The target is an ArsR/SmtB family transcription factor from Micromonosporaceae.

Target sequence: MSRLTSPAEAGPNAAARWDATDDTDAVRIASMCKALGDPVRLRMLTTMATRGQVCVCDLVNASDLSGPTISYHLKVLREAGLVNCQRRGTWVYYWLMPTAVDQLAQCLAAVSARRAR

Starting minibinder sequence: MKTKEEIIAELKKETDPKELGSLFAQLWVIVKKEGNEELFDKVLKEVAEQNGYDEIELLDFKSSYDAPGNPEVKALLAA

In silico complex, binder last:
Amino acid sequence: MSRLTSPAEAGPNAAARWDATDDTDAVRIASMCKALGDPVRLRMLTTMATRGQVCVCDLVNASDLSGPTISYHLKVLREAGLVNCQRRGTWVYYWLMPTAVDQLAQCLAAVSARRAR
Amino acid sequence: MKTKEEIIAELKKETDPKELGSLFAQLWVIVKKEGNEELFDKVLKEVAEQNGYDEIELLDFKSSYDAPGNPEVKALLAA
């Protein structure tokens, strides 16, 4: 049980009336969904899940996209917290952040489980 | 065939990542033949400041052209 108690604010905080995840979780989940709302970024995520790690070179070789285009998409994923990266010599390697991906999956699974079938 | 100077001039006014990728591949082939990788880095930094690219994006861009299988570089080298 969390020690934190949300301040009861009578006023403009309409988010406090929702039955859903608290406001912080909803913001984070929505950010990740926005980042995955592109076929290229979804394919990148799937490729990382399958391979464990990819370099920009792997993504360039597997597509007809330019390096800057791929880098833009990777930045969107990095900023949403879905991937991380590390320089290794002259290469940059990217991998999934498993906790972020699990959080998103858990949210969707919970929605599905609550629905009457 | 574009000269090095023409490519750099185009890079400084281009914002589309697809076109930037093509122009950088052309520049990269030239500077590698000349042994002048410092020029590539200088131009990349200028374009990054112009477009607001961060340090990770700079590493992504340069490493993409070092890749031996980069299709744009391969096409230019196959001539």

Every structure here is computed, and every binding outcome is inferred from those structures rather than measured.

Problem: The first trial makes S64A in the starting binder, our initial working design. Binder Ser64 only grazes target Val56, Val60 and Gly67. Is the variant predicted to bind more tightly?

Solution: No, predicted binding is essentially unchanged, and serine stays. Alanine still grazes target Val60 and Gly67, while binder Asn70 eases off Val60. The serine hydroxyl seems to contribute little.

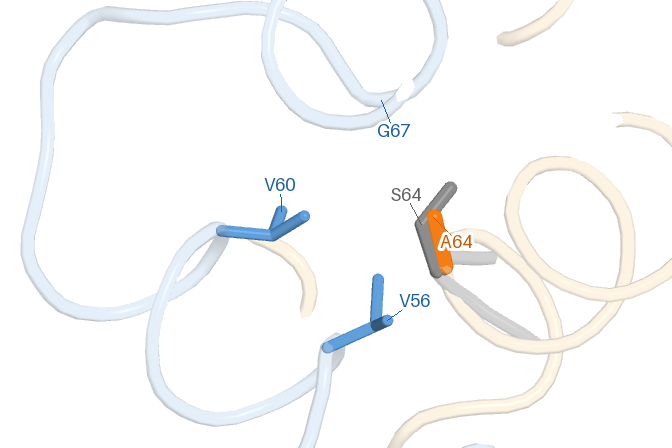
S64A beside target Val56, Val60 and Gly67, with the old side chain gray, the new one orange and target residues blue. Dashes in these pictures mark polar contacts in a single prediction; only those that persist from model to model count as bonds in the text.

Problem: Binder Asp60 lies against target Val56 and hydrogen-bonds to Ser71 and Tyr94. Rank D60L against the working design: which is predicted to bind more strongly?

Solution: The working design, which stays. The leucine variant cannot be placed reliably on the target, plausibly because its hydrocarbon side chain cannot make those hydrogen bonds.

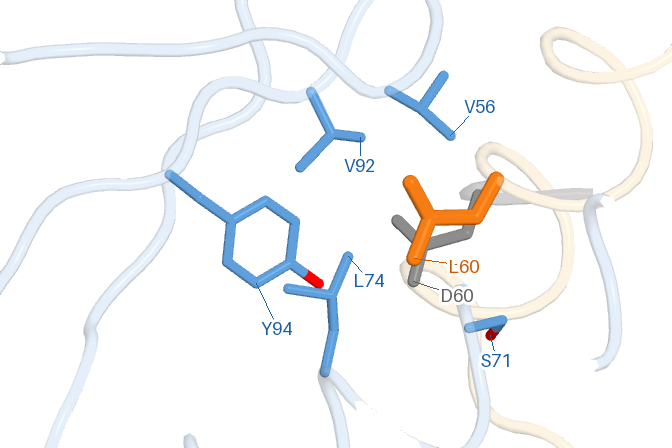
D60L among target Val56, Ser71, Leu74, Val92 and Tyr94.

Problem: Return to binder Ser64, at the edge of target Val56, Val60 and Gly67. True or false: S64Q is expected to favor binding.

Solution: False; it is expected to disfavor binding and is dropped. No dependable binding arrangement emerges. Since alanine is tolerated, glutamine may simply be too large.

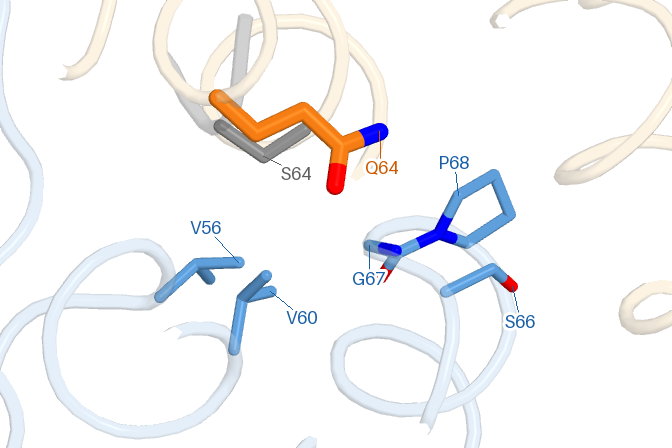
S64Q near target Val56, Val60 and Gly67.

Problem: Binder Glu57 rests against target Lys75 and forms a salt bridge with it. Evaluate E57Q: a better, worse or equivalent predicted binder?

Solution: A better predicted binder, and the new working design. Gln57 only brushes target Ser71, Tyr72, Lys75 and Arg78, and binder Asn70 loosens from target Val60. These contacts do not explain the gain.

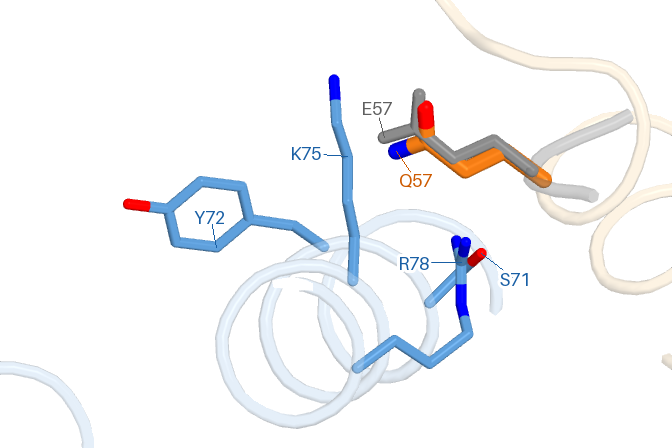
E57Q with target Ser71, Tyr72, Lys75 and Arg78.

Problem: Binder Phe61 sits against target Pro68 and Ser71. Does F61Y give better predicted affinity than the working design has?

Solution: No, poorer predicted affinity, so phenylalanine stays. Tyrosine touches the same residues, leaving the cause unclear; its added hydroxyl may be costly to bury.

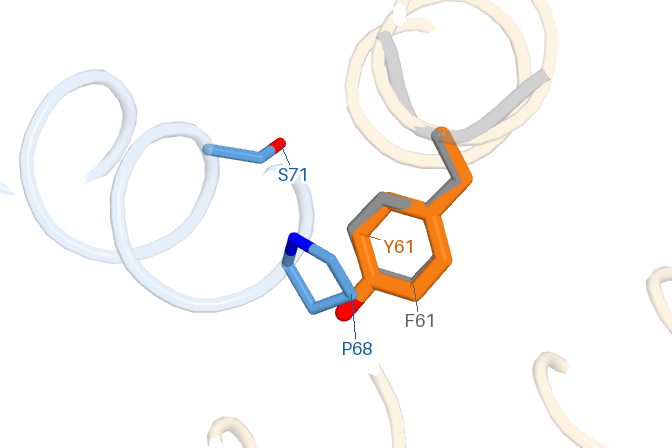
F61Y beside target Pro68 and Ser71.

Problem: Asn70, in a binder loop, now lightly touches target Val60 and Asn61. Is the N70L variant predicted to bind more tightly?

Solution: No; predicted binding is weaker, and asparagine remains. Leucine settles against target Val60, but binder Pro71 loses its contact there. The new side chain may displace a more useful one.

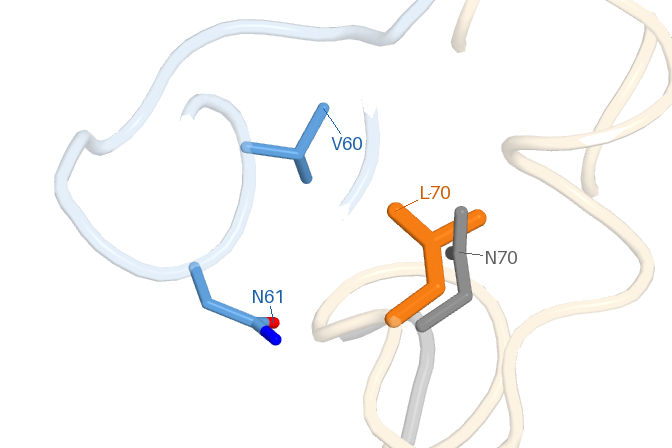
N70L near target Val60 and Asn61.

Problem: Ile56, in the binder's fourth helix, packs against target Arg78 and Cys85. Rank I56D against the working design: which is modelled to bind more strongly?

Solution: The working design, by a wide margin, so it stands. The variant's position on the target is uncertain. Aspartate probably sacrifices nonpolar packing that a charge near the arginine cannot replace.

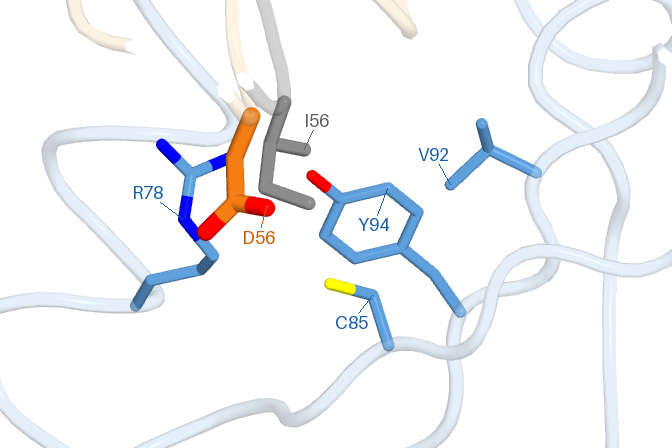
I56D among target Arg78, Cys85, Val92 and Tyr94.

Problem: Pro71, in the binder's fifth helix, leans on target Val60. True or false: P71E is expected to favor binding.

Solution: False; predicted binding weakens, and proline stays. Glutamate makes no consistent target contact, suggesting that proline's nonpolar ring suits the valine better.

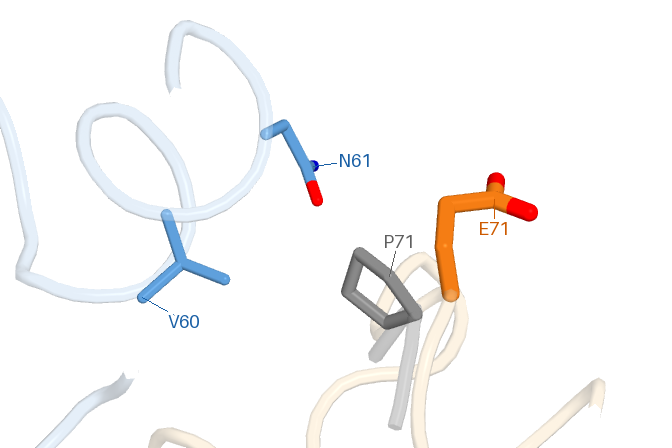
P71E beside target Val60 and Asn61.

Problem: Binder Leu59 contacts target Arg87 and Val92. Evaluate L59T: is predicted binding better, worse or equivalent?

Solution: Equivalent, so leucine is retained. Threonine keeps only target Val92, and binder Ala67 leaves target Cys57. Meanwhile, binder Lys18 gains a backbone hydrogen bond to target Thr69, and binder Tyr65 meets target Pro68. The gains and losses may cancel.

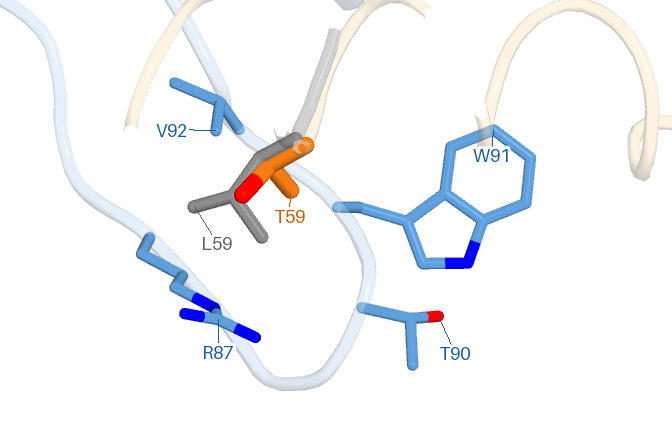
L59T with target Arg87, Thr90, Trp91 and Val92.

Problem: Lys18, in the binder's second helix, scarcely reaches target Ser66 and Thr69. Does K18E give better computed affinity?

Solution: Yes, better computed affinity, and the mutation joins E57Q in the working design. Glu18 packs against target Leu65 and Ser66, hydrogen-bonding to the Ser66 backbone and the Ser66 and Thr69 side chains. A carboxylate can accept hydrogen bonds where lysine's amine only donates, which likely explains the gain.

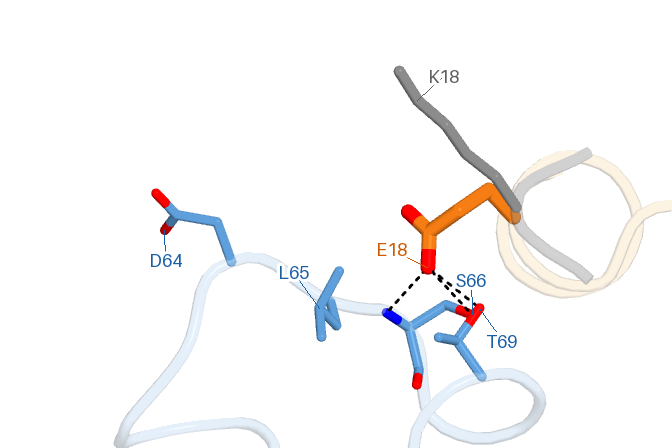
K18E near target Asp64, Leu65, Ser66 and Thr69.

Problem: Binder Glu55, in the fourth helix, has no lasting contact with the target. Is the E55D variant predicted to bind more tightly?

Solution: No, predicted binding is about the same, and glutamate stays. Aspartate finds no regular partner either. Shortening an unengaged side chain while preserving its charge presumably changes little.

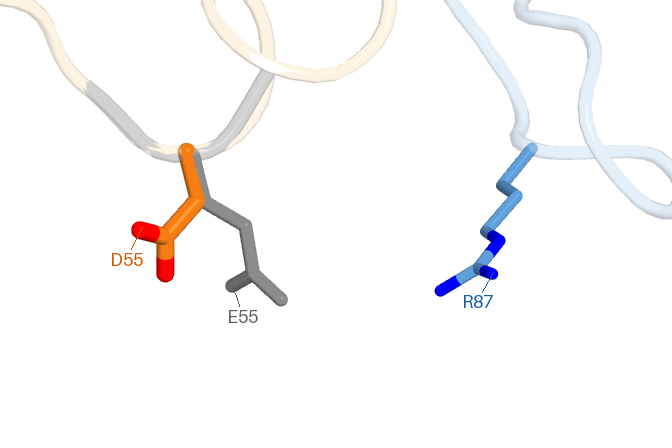
E55D shown with target Arg87.

Problem: Binder Pro17 lies on target Pro68 and Thr69 and makes a backbone hydrogen bond to Ser66. Rank P17L against the working design: which is predicted to bind more strongly?

Solution: The variant is predicted to be far stronger and becomes the working design. Leu17 preserves those contacts and also reaches target Tyr72. Its longer nonpolar side chain probably buries aromatic surface beyond proline's reach.

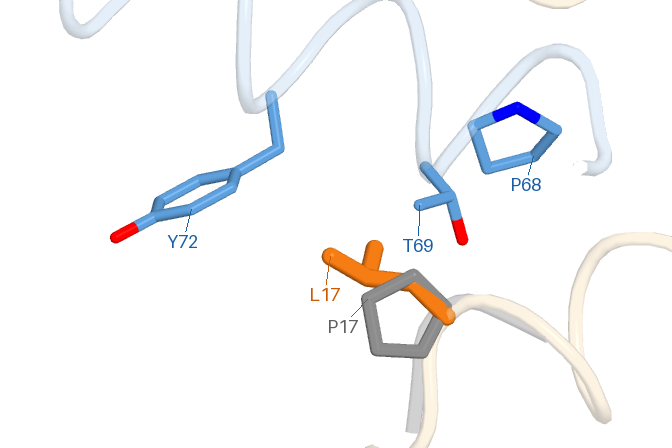
P17L beside target Pro68, Thr69 and Tyr72.

Problem: Binder Glu72, in the fifth helix, just skims target Ser66. True or false: E72R is expected to favor binding.

Solution: False; binding is expected to be unaffected, so glutamate remains. Arginine packs against target Ser66, but neither the closer contact nor the reversed charge seems to matter much.

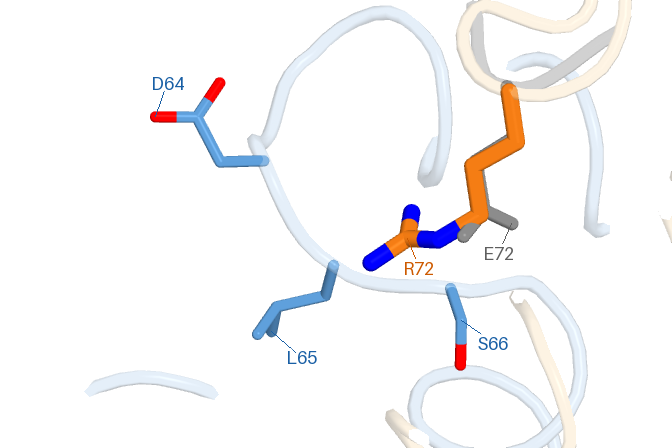
E72R with target Asp64, Leu65 and Ser66.

Problem: Binder Pro71 still rests on target Val60. Evaluate P71T: a better, worse or equivalent predicted binder?

Solution: A worse predicted binder, which is set aside. Threonine loses target Val60 and merely brushes Asn61. As with glutamate, giving up the valine contact is the likely cost.

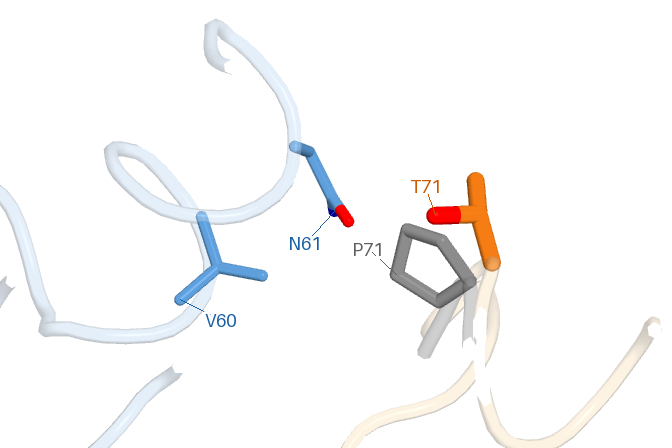
P71T near target Val60 and Asn61.

Problem: Binder Ile56 now nestles against target Arg78, Cys85 and Val92. Does I56F give better predicted affinity?

Solution: No, predicted affinity is about equal, and isoleucine stays. Phenylalanine covers the same residues. Taken with I56D, this suggests that nonpolar character matters more here than exact shape.

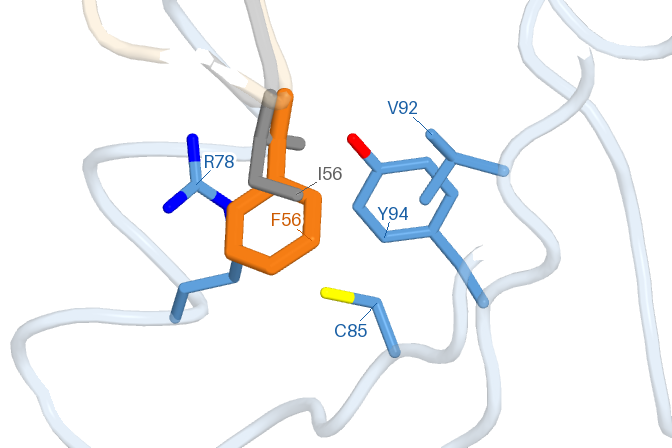
I56F among target Arg78, Cys85, Val92 and Tyr94.

Problem: Binder Gln57 makes only glancing contact with target Ser71, Tyr72, Lys75 and Arg78. Is the Q57S variant predicted to bind more tightly?

Solution: No; predicted binding is far weaker, so glutamine stays. Ser57 makes a backbone hydrogen bond to target Ser71 and also hydrogen-bonds to Arg78, but its neighbors shift. Binder Asp60 trades its hydrogen bond to target Ser71 for a salt bridge with Arg78, binder Ile56 loses target Val92, and binder Asp54 approaches the similarly charged target Glu79. This rearrangement probably outweighs the additions, which include binder Pro68 meeting target Trp91.

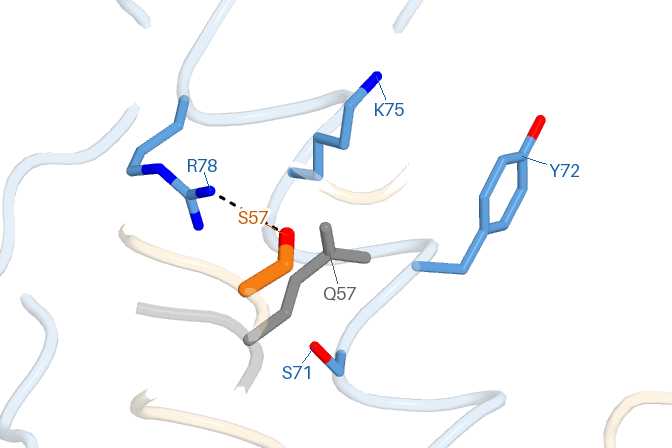
Q57S with target Ser71, Tyr72, Lys75 and Arg78.

Problem: Binder Asp60 touches target Val56 and hydrogen-bonds to Ser71 and Tyr94. Rank D60H against the working design: which is modelled to bind more strongly?

Solution: The working design, by far, and it is kept. Histidine retains those partners and hydrogen bonds and adds target Leu74 and Val92. Binder Pro71 gains target Asn61, while binder Ile56 loses target Val92. The contacts alone do not explain so large a drop; together with D60L, it suggests a preference for a small, negatively charged acceptor.

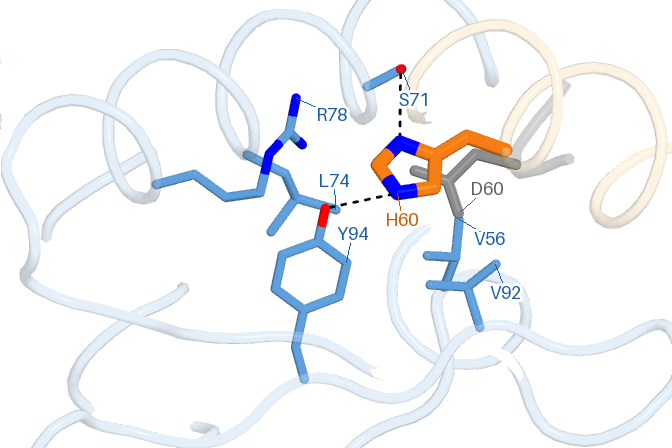
D60H among target Val56, Ser71, Leu74, Arg78, Val92 and Tyr94.

The best design overall is P17L+K18E+E57Q, predicted to bind far better than the start, with a confidently modelled interface.

Final sequence: MKTKEEIIAELKKETDLEELGSLFAQLWVIVKKEGNEELFDKVLKEVAEQNGYDEIQLLDFKSSYDAPGNPEVKALLAA

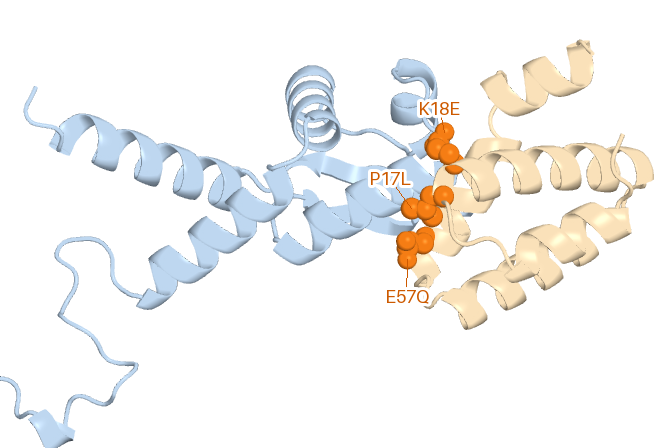
The final complex, with the target pale blue, the binder pale orange and the side chains of P17L+K18E+E57Q as orange spheres.

What, then, does this target want? In the binder's second helix, the predictions favor leucine at 17 to reach target Tyr72, and glutamate at 18 to accept hydrogen bonds from target Ser66 and Thr69. Along the fourth helix, they favor a nonpolar side chain at 56, glutamine at 57, aspartate at 60 facing target Ser71 and Tyr94, phenylalanine at 61 and something small at 64. In the fifth, they favor Pro71 against target Val60.

Binder positions 55, 59 and 72 tolerate the mutations tried. The predictions argue against aspartate at binder position 56, serine at 57, tyrosine at 61, glutamine at 64, leucine at 70, and giving up Asp60 or Pro71, even when the replacement adds contacts.